Biochemist: The target is a bacterial HNH nuclease domain-containing protein: MAHQVNRTLLNEPFDQLIVLYVWSKATIIPKHDQNEIRKDRCGAWIKFADYGNVNSEYGWEIDHEKPVAKGGTDDLKNLQPLHWRNNRGKGDNWPDWTCSYKSSK

The starting binder is a nanobody: QVQLQESGGGLVQAGGSLRLSCAASGRTISDYIMGWFRQAPGKEREFVATILPDGDETYYTDSVKGRFTISRDNAKNTVYLQMNSLKPDDTAVYYCAALNTRPPTSPGGRHETYWGQGTQVTVSS

The two are predicted to dock like this:
């Protein structure tokens, strides 16, 4: 069975505490509530409440830095927060990939 | 595996305070993400607060910010939730949760959240 985006190695939803831990890796935006809104590594703004929401401008997902397809695991160091558009643009590209989306401010 | 026992719940008047404790055993919690969740009758379990192992960074749901404080004492292997300015809407069973940040030892293993059995908090108006 092919691995699905925003899923564990076993294609299960991530536990809530993992979601919060991965969120904490996202870049803090000065003068904004870090519990509500942050940036992914590409500069795309993401909202905590929009986790997994691909219909939101601020939707984000947990991505395996080293993709599962290339042997990546659910180790917490291998998990990063990405805006859903950047997650789609990355796909299974690793270690070399480019950002697809950046918020204008 | 880690086992969690909550205590400190009870009945309190609106505006009052309670301090919940979550005693951990079986594992030390220094490398664990620790959190509090709550579940009111007829509602889904909701996130309340978390404290991360590195740097003790904390997060709170909006409805408790400024009123609740999560803390941990690794020497006592215990996590606390200080709840001030309590409101009737805070009435719920409060659950302690723990997730080990160390890599799983089993091939293909996963990080799992462990839950306590809960402690009832009732805030009367």

Where do they meet?

Structural biologist: Numbering each chain sequentially, the site centres on a target helix carrying L17, I18, L20, Y21 and W23. Around it lie target D15, a polar stretch from D33 to R38, and D74 to K77. The binder covers this with all three CDR loops and some framework. All structures and outcomes here are computed, with no experimental confirmation.

Biochemist: Binder I33 in CDR1 rests on target L17 and Y21, and H111 in CDR3 on target L76. Assume I33M and H111Y are introduced. Is binding predicted to drop?

Structural biologist: Yes, it's predicted to drop sharply. No reliable binding pose emerges, so contacts can't explain the loss or assign it to either edit. The starting sequence remains the working design.

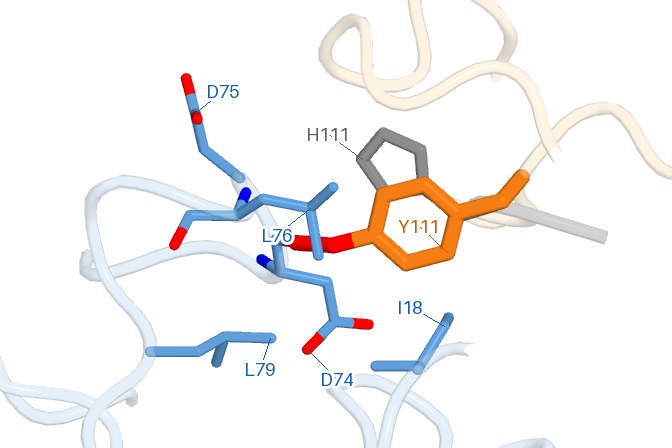
Binder edit H111Y beside target I18, D75 and L76, with the old side chain gray, the new one orange and target residues blue. Only one of the repeated predictions is pictured each time, with dashes for its possible hydrogen bonds; a bond that most other predictions lack is treated as absent in the text.

Biochemist: Binder Y59 in CDR2 touches target W23, S24 and N35 and hydrogen-bonds to R38. In what direction, if any, would Y59E move binding, alongside I33L over the target helix?

Structural biologist: Downward, in the prediction. The binder shifts, its L33 keeps target Y21 but loses L17, and its E59 finds no stable partner. Losing the ring may remove useful packing, though the edits aren't separated.

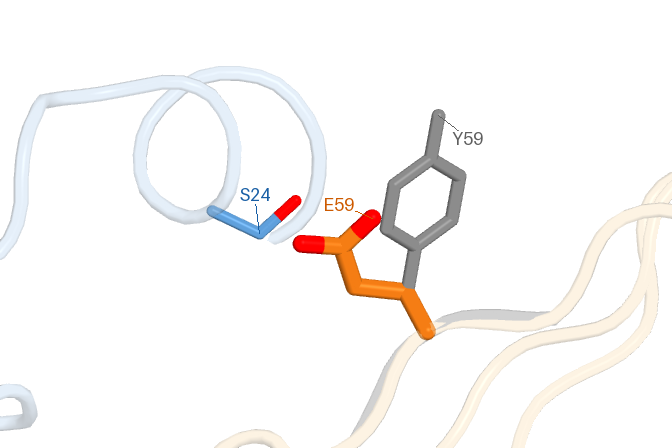
Y59E near target S24, with the old binder laid onto the new pose.

Biochemist: Binder P103 in CDR3 lies against target D75. Would P103G, with Y59F removing the hydroxyl that bonds to target R38, make a weaker binder?

Structural biologist: Not weaker; predicted stronger, in fact, and this becomes the working design. Binder F59 gives up the hydrogen bond and settles against target L20, W23 and N35, while binder G103 has no lasting contact. Binder L52 and P53 also reach target Y21. Better hydrophobic packing is plausible, but this round can't divide the credit.

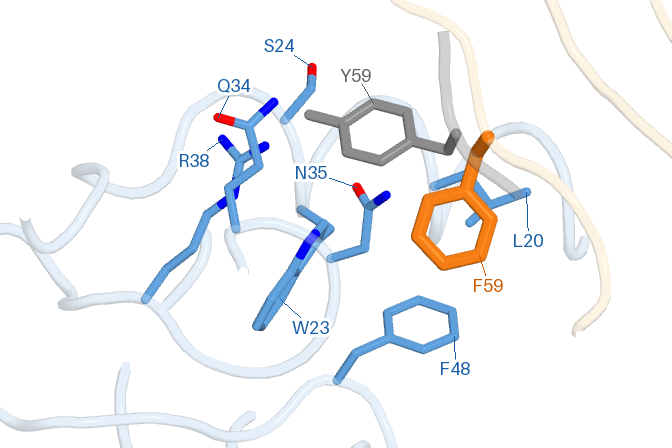
Y59F among target L20, W23, N35 and R38.

Biochemist: Binder F59 now sits on target L20, W23 and N35, and binder P104 on target D74. In which direction do F59Y and P104R push binding?

Structural biologist: Downward, as modelled. Binder Y59 regains the bond to target R38, but R104 only grazes target D75, and binder L99 loses target D15. Either the hydroxyl or the loss of proline's rigidity could be responsible.

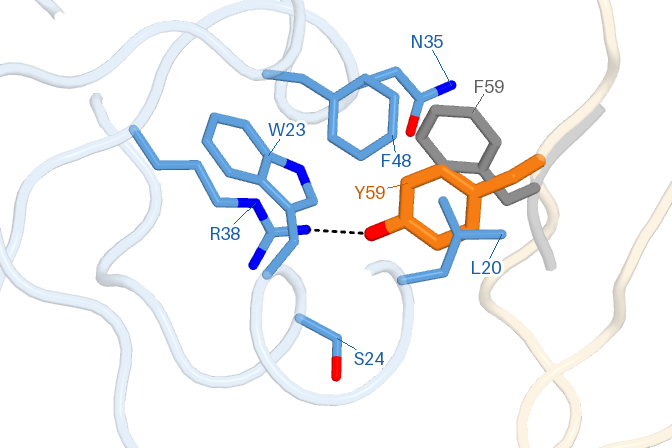
F59Y beside target L20, W23 and R38.

Biochemist: Binder L99 in CDR3 contacts target D15, L17 and I18. Should L99Q be considered a downgrade from the working design?

Structural biologist: Yes, a predicted downgrade. Glutamine still reaches target L17 and I18 but loses D15. Its polar amide probably gives up water without finding a hydrogen-bond partner among those hydrocarbon side chains.

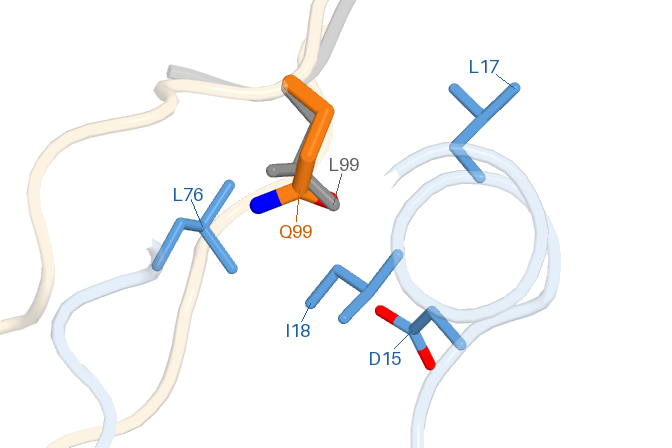
L99Q among target D15, L17, I18 and L76.

Biochemist: Binder T113 in CDR3 hydrogen-bonds to target D15. Assume T113S is introduced, with F59L replacing the ring against target L20 and W23. Is binding predicted to drop?

Structural biologist: Yes, predicted to drop a long way. Binder L59 keeps the same neighbours, while S113 hardly reaches target D15. Threonine's methyl may help orient its hydroxyl, and leucine may fit less snugly than a flat ring.

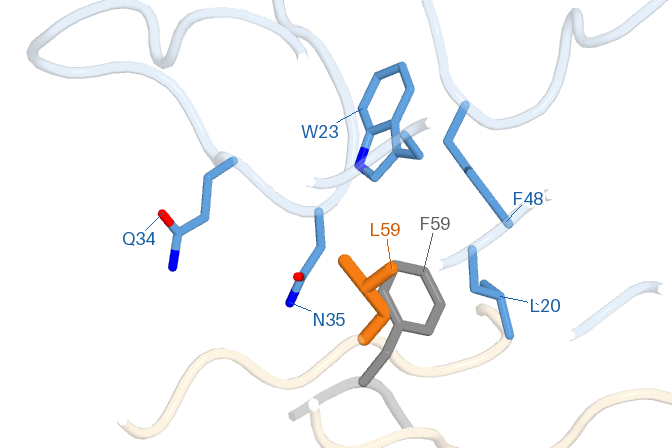
F59L beside target L20, W23 and N35.

Biochemist: Binder T101 in CDR3 leans on target L76. In what direction, if any, would T101V move binding, together with F59Y at the target's L20 and W23 patch?

Structural biologist: Downward, by the computation. Binder V101 touches target Y21 as well as L76, and Y59 bonds to target R38. However, binder L99 loses target D15, and binder R110 loses target L10. The additions apparently don't compensate.

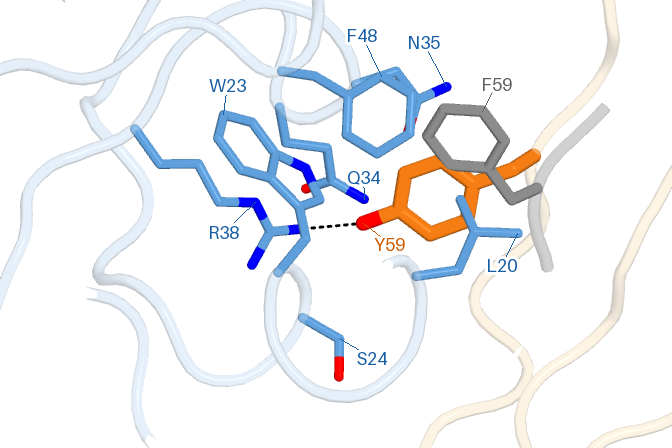
F59Y among target W23, Q34, N35 and R38.

Biochemist: Binder T50 in CDR2 touches target L20, and L99 covers target D15, L17 and I18. Do T50R and L99F make this a weaker binder?

Structural biologist: Yes, it's expected to be weaker. Binder R50 hydrogen-bonds to the backbone of target L20, and F99 meets target L17, I18 and L76. Meanwhile binder I33 loses target L17, and P53 loses target Y21. The bulkier pair may crowd its neighbours off the helix.

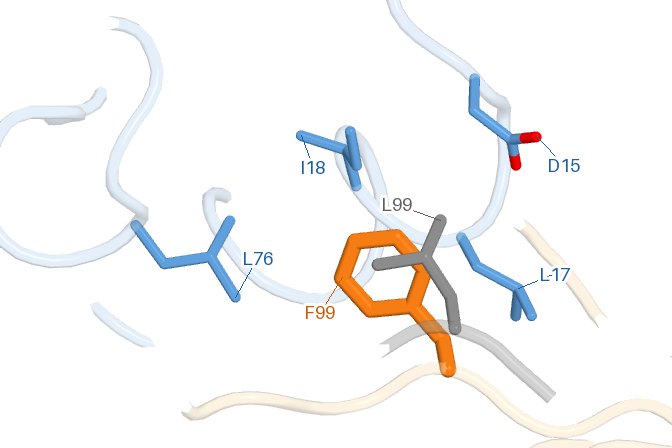
L99F among target D15, L17, I18 and L76.

Biochemist: Take binder F59, on target L20, W23 and N35, and P104, on target D74. In which direction do F59Y and P104D push binding?

Structural biologist: Downward, in the prediction. Binder Y59 adds target S24 and the R38 bond, but binder D104 holds no consistent contact. A carboxylate may be unwelcome near the target's acidic D74 and D75, though its effect isn't isolated.

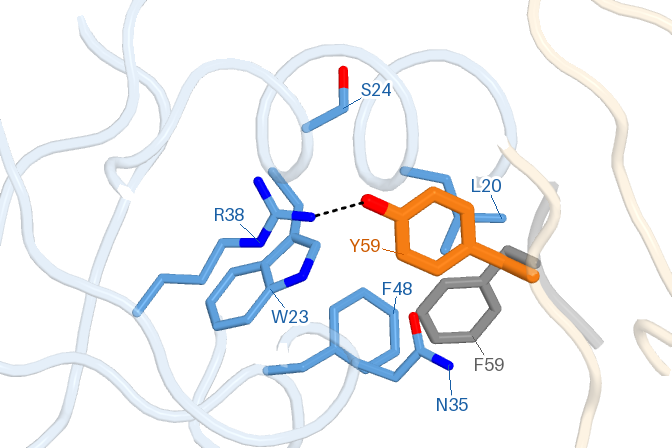
F59Y near target W23, S24 and R38.

Biochemist: Should F59Y alone, changing only the ring that contacts target L20, W23 and N35, count as a downgrade?

Structural biologist: Yes, a computed downgrade. Tyrosine keeps those partners, adds target S24 and bonds to R38, while binder P53 loses target Y21. This isolates the hydroxyl: accommodating it and stripping its water may cost more than the hydrogen bond returns. It could also account for the earlier losses involving F59Y.

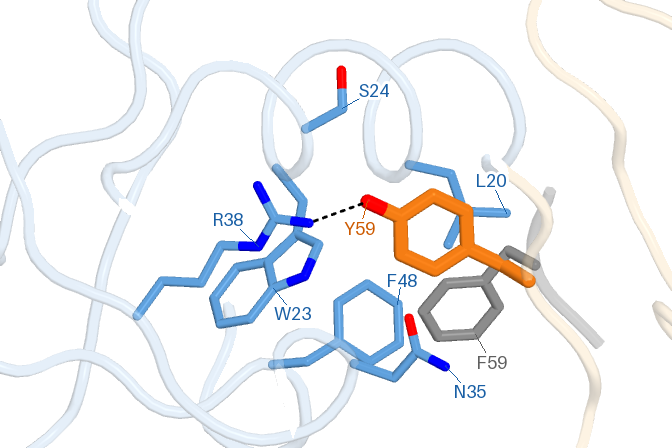
F59Y among target L20, S24, N35 and R38.

Biochemist: Binder I33 touches target L17 and Y21, while G103 has no regular partner. Assume I33M and G103E are introduced. Is binding predicted to drop?

Structural biologist: No, it's predicted to rise, and both edits enter the working design. Binder M33 spans target L17, L20 and Y21, and binder framework K65 regains a salt bridge with target D33. Binder E103 makes no stable contact. Methionine's reach is a plausible cause, but an indirect effect of the glutamate remains possible.

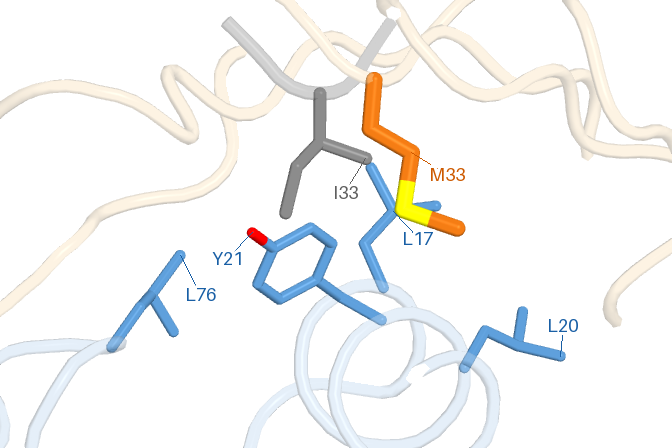
I33M beside target L17, L20 and Y21.

Biochemist: With binder M33 across target L17, L20 and Y21, in what direction, if any, would M33F move binding?

Structural biologist: Upward, as modelled, so F33 joins the working design. It keeps the same partners, while binder F47 gains target F48, T50 regains target L20, and L99 gains target Y21. A broad, rigid ring probably fills this hydrophobic surface better than a flexible chain.

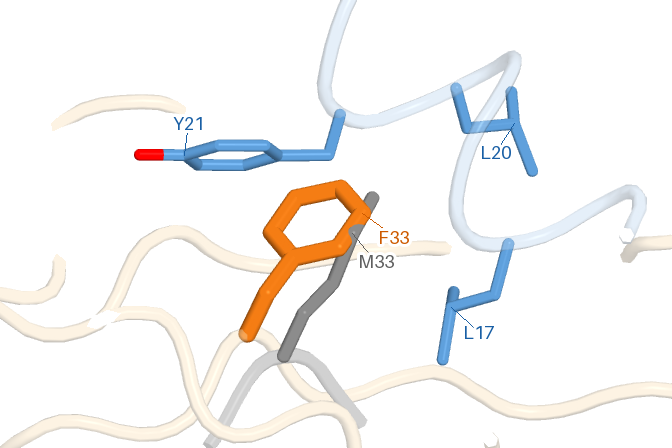
M33F against target L17, L20 and Y21.

Biochemist: Binder F59 now touches target L20, W23, N35 and F48, and G109 in CDR3 bonds backbone to backbone with target D75. Would F59Y with G109N make a weaker binder?

Structural biologist: Yes, predicted to be much weaker. Binder N109 keeps the backbone bond, but Y59 trades target L20 and F48 for S24 and R38. Binder R102 also loses its backbone bond to target K77. The hydroxyl may draw the ring off the hydrophobic patch, and asparagine may strain the loop.

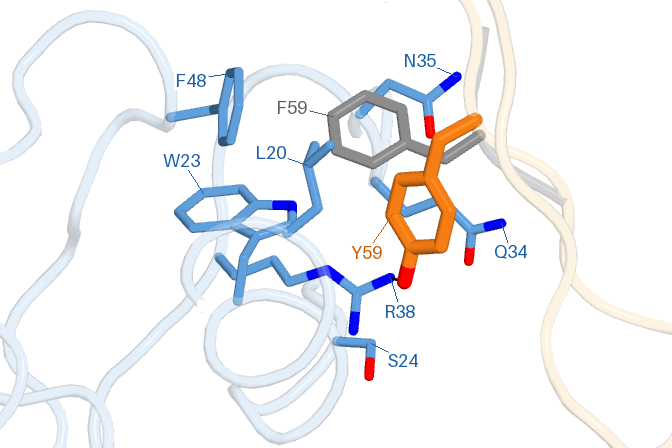
F59Y among target L20, S24, R38 and F48.

Biochemist: Binder T50 rests on target L20, and G109 holds the backbone of target D75. In which direction do T50P and G109L push binding?

Structural biologist: Steeply downward, in the prediction. Binder P50 still meets target L20, but L109 loses the backbone bond and only brushes target D75. Binder R102 releases target K77 too. The loop may need glycine's flexibility, or proline may distort the strand at CDR2.

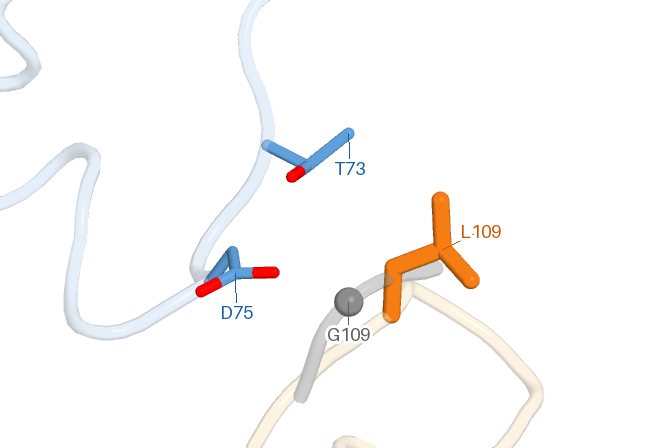
G109L near target T73 and D75.

Biochemist: Binder P104 now lies on target D75, with F59 still on target L20 and F48. Should F59Y with P104R be considered a downgrade from this working design?

Structural biologist: Yes, a large predicted downgrade. Binder R104 forms a salt bridge with target D75 but approaches the target's positive K77. Binder Y59 again leaves target L20 and F48. Lost packing and charge repulsion may outweigh the new polar bonds.

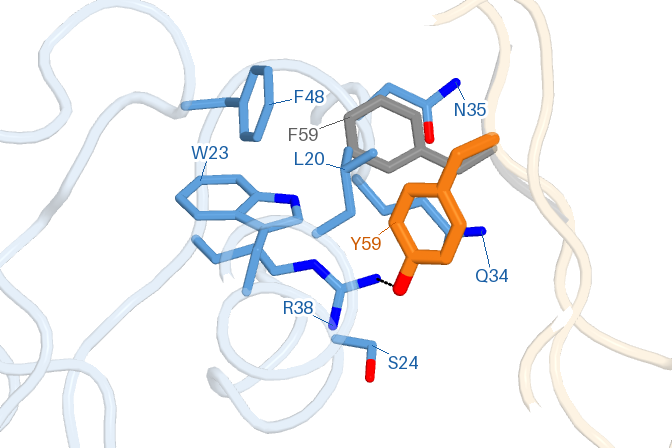
F59Y beside target L20, W23, R38 and F48.

Biochemist: Binder H111 touches target D75 and L76 and bonds to the latter's backbone. Binder T113 bonds to target D15 and touches L17. Assume H111L and T113W are introduced. Is binding predicted to drop?

Structural biologist: Yes, predicted to drop greatly. Binder L111 meets target I18, D74 and L76, while W113 merely skims target D15, L17 and I18. Both hydrogen bonds disappear, suggesting that hydrophobic bulk can't replace them here.

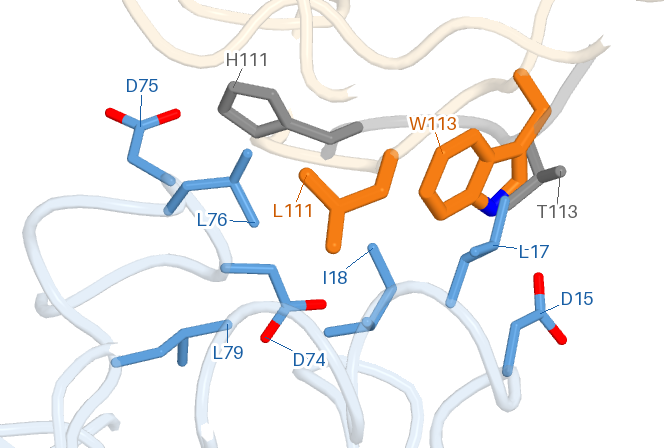
H111L and T113W among target D15, L17, I18 and L76.

Biochemist: Binder A97, at the base of CDR3, scarcely reaches target L17. In what direction, if any, would A97V move binding, with F59H changing the ring on target L20, W23, N35 and F48?

Structural biologist: No clear direction; predicted binding stays about level, and the working design is unchanged. Binder V97 contacts target L17, and H59 keeps those partners except target W23. Histidine may be a passable flat substitute, or the edits may offset each other.

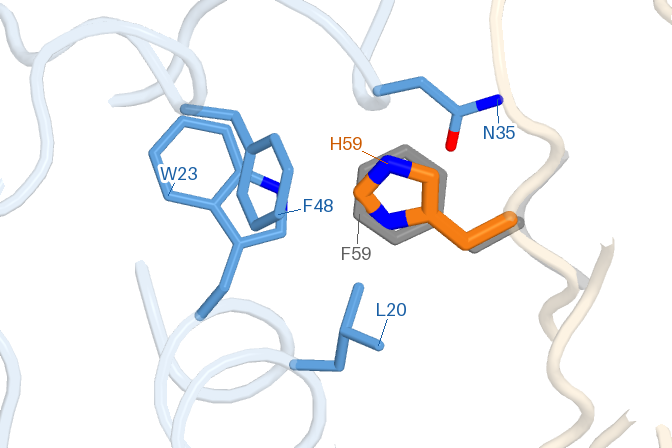
F59H among target L20, W23, N35 and F48.

Biochemist: Binder E57 in CDR2 forms a salt bridge with target R38, and T101 now touches target Y21. Do E57D and T101L make a weaker binder?

Structural biologist: Not weaker, just roughly equivalent in the prediction, and neither is kept. The shorter binder D57 only grazes target Q34 and R38, while L101 retains target Y21. The salt bridge may matter little, unless leucine compensates.

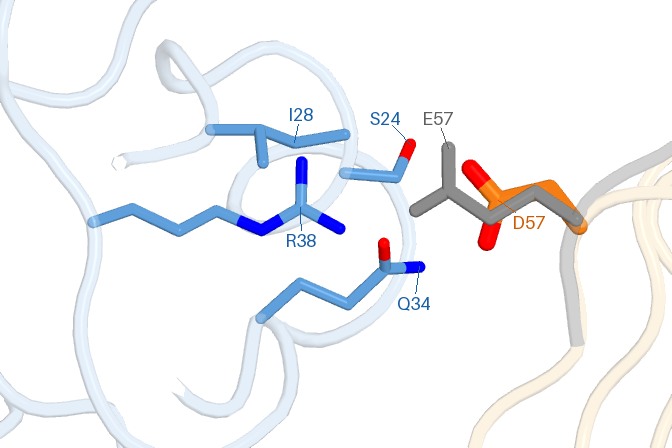
E57D near target Q34 and R38.

Biochemist: Which design comes out best overall?

Structural biologist: The one carrying I33F, Y59F and P103E relative to the start, with a confidently modelled interface and far better predicted binding: QVQLQESGGGLVQAGGSLRLSCAASGRTISDYFMGWFRQAPGKEREFVATILPDGDETFYTDSVKGRFTISRDNAKNTVYLQMNSLKPDDTAVYYCAALNTREPTSPGGRHETYWGQGTQVTVSS

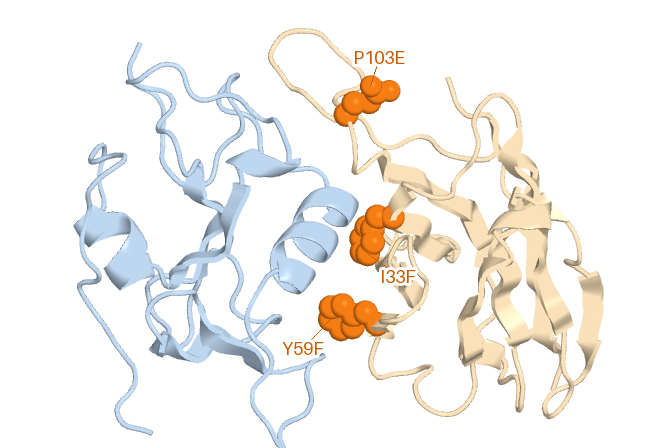
The whole final complex, with the target pale blue, the binder pale orange and side chains differing from the start as orange spheres.

Biochemist: What does this target want from a binder?

Structural biologist: The predictions favor hydrophobic cover over target L17, I18, L20 and Y21. Single edits support phenylalanine over methionine at binder position 33, phenylalanine over tyrosine at 59, and leucine over glutamine at 99. Binder F37, F47, T50 and L52 complete that surface.

At the rim, they favor keeping binder G109, H111 and T113, which hydrogen-bond to target D75, L76 and D15 respectively, along with binder P104. That evidence comes from paired edits, so it is less certain, and binder E103 has no demonstrated role of its own.

They disfavor a hydroxyl on the ring at binder 59, a polar amide at 99, and probably bulky replacements at 109 and 113. An extra hydrogen bond or salt bridge is not expected to help when it comes at the expense of packing on the target helix.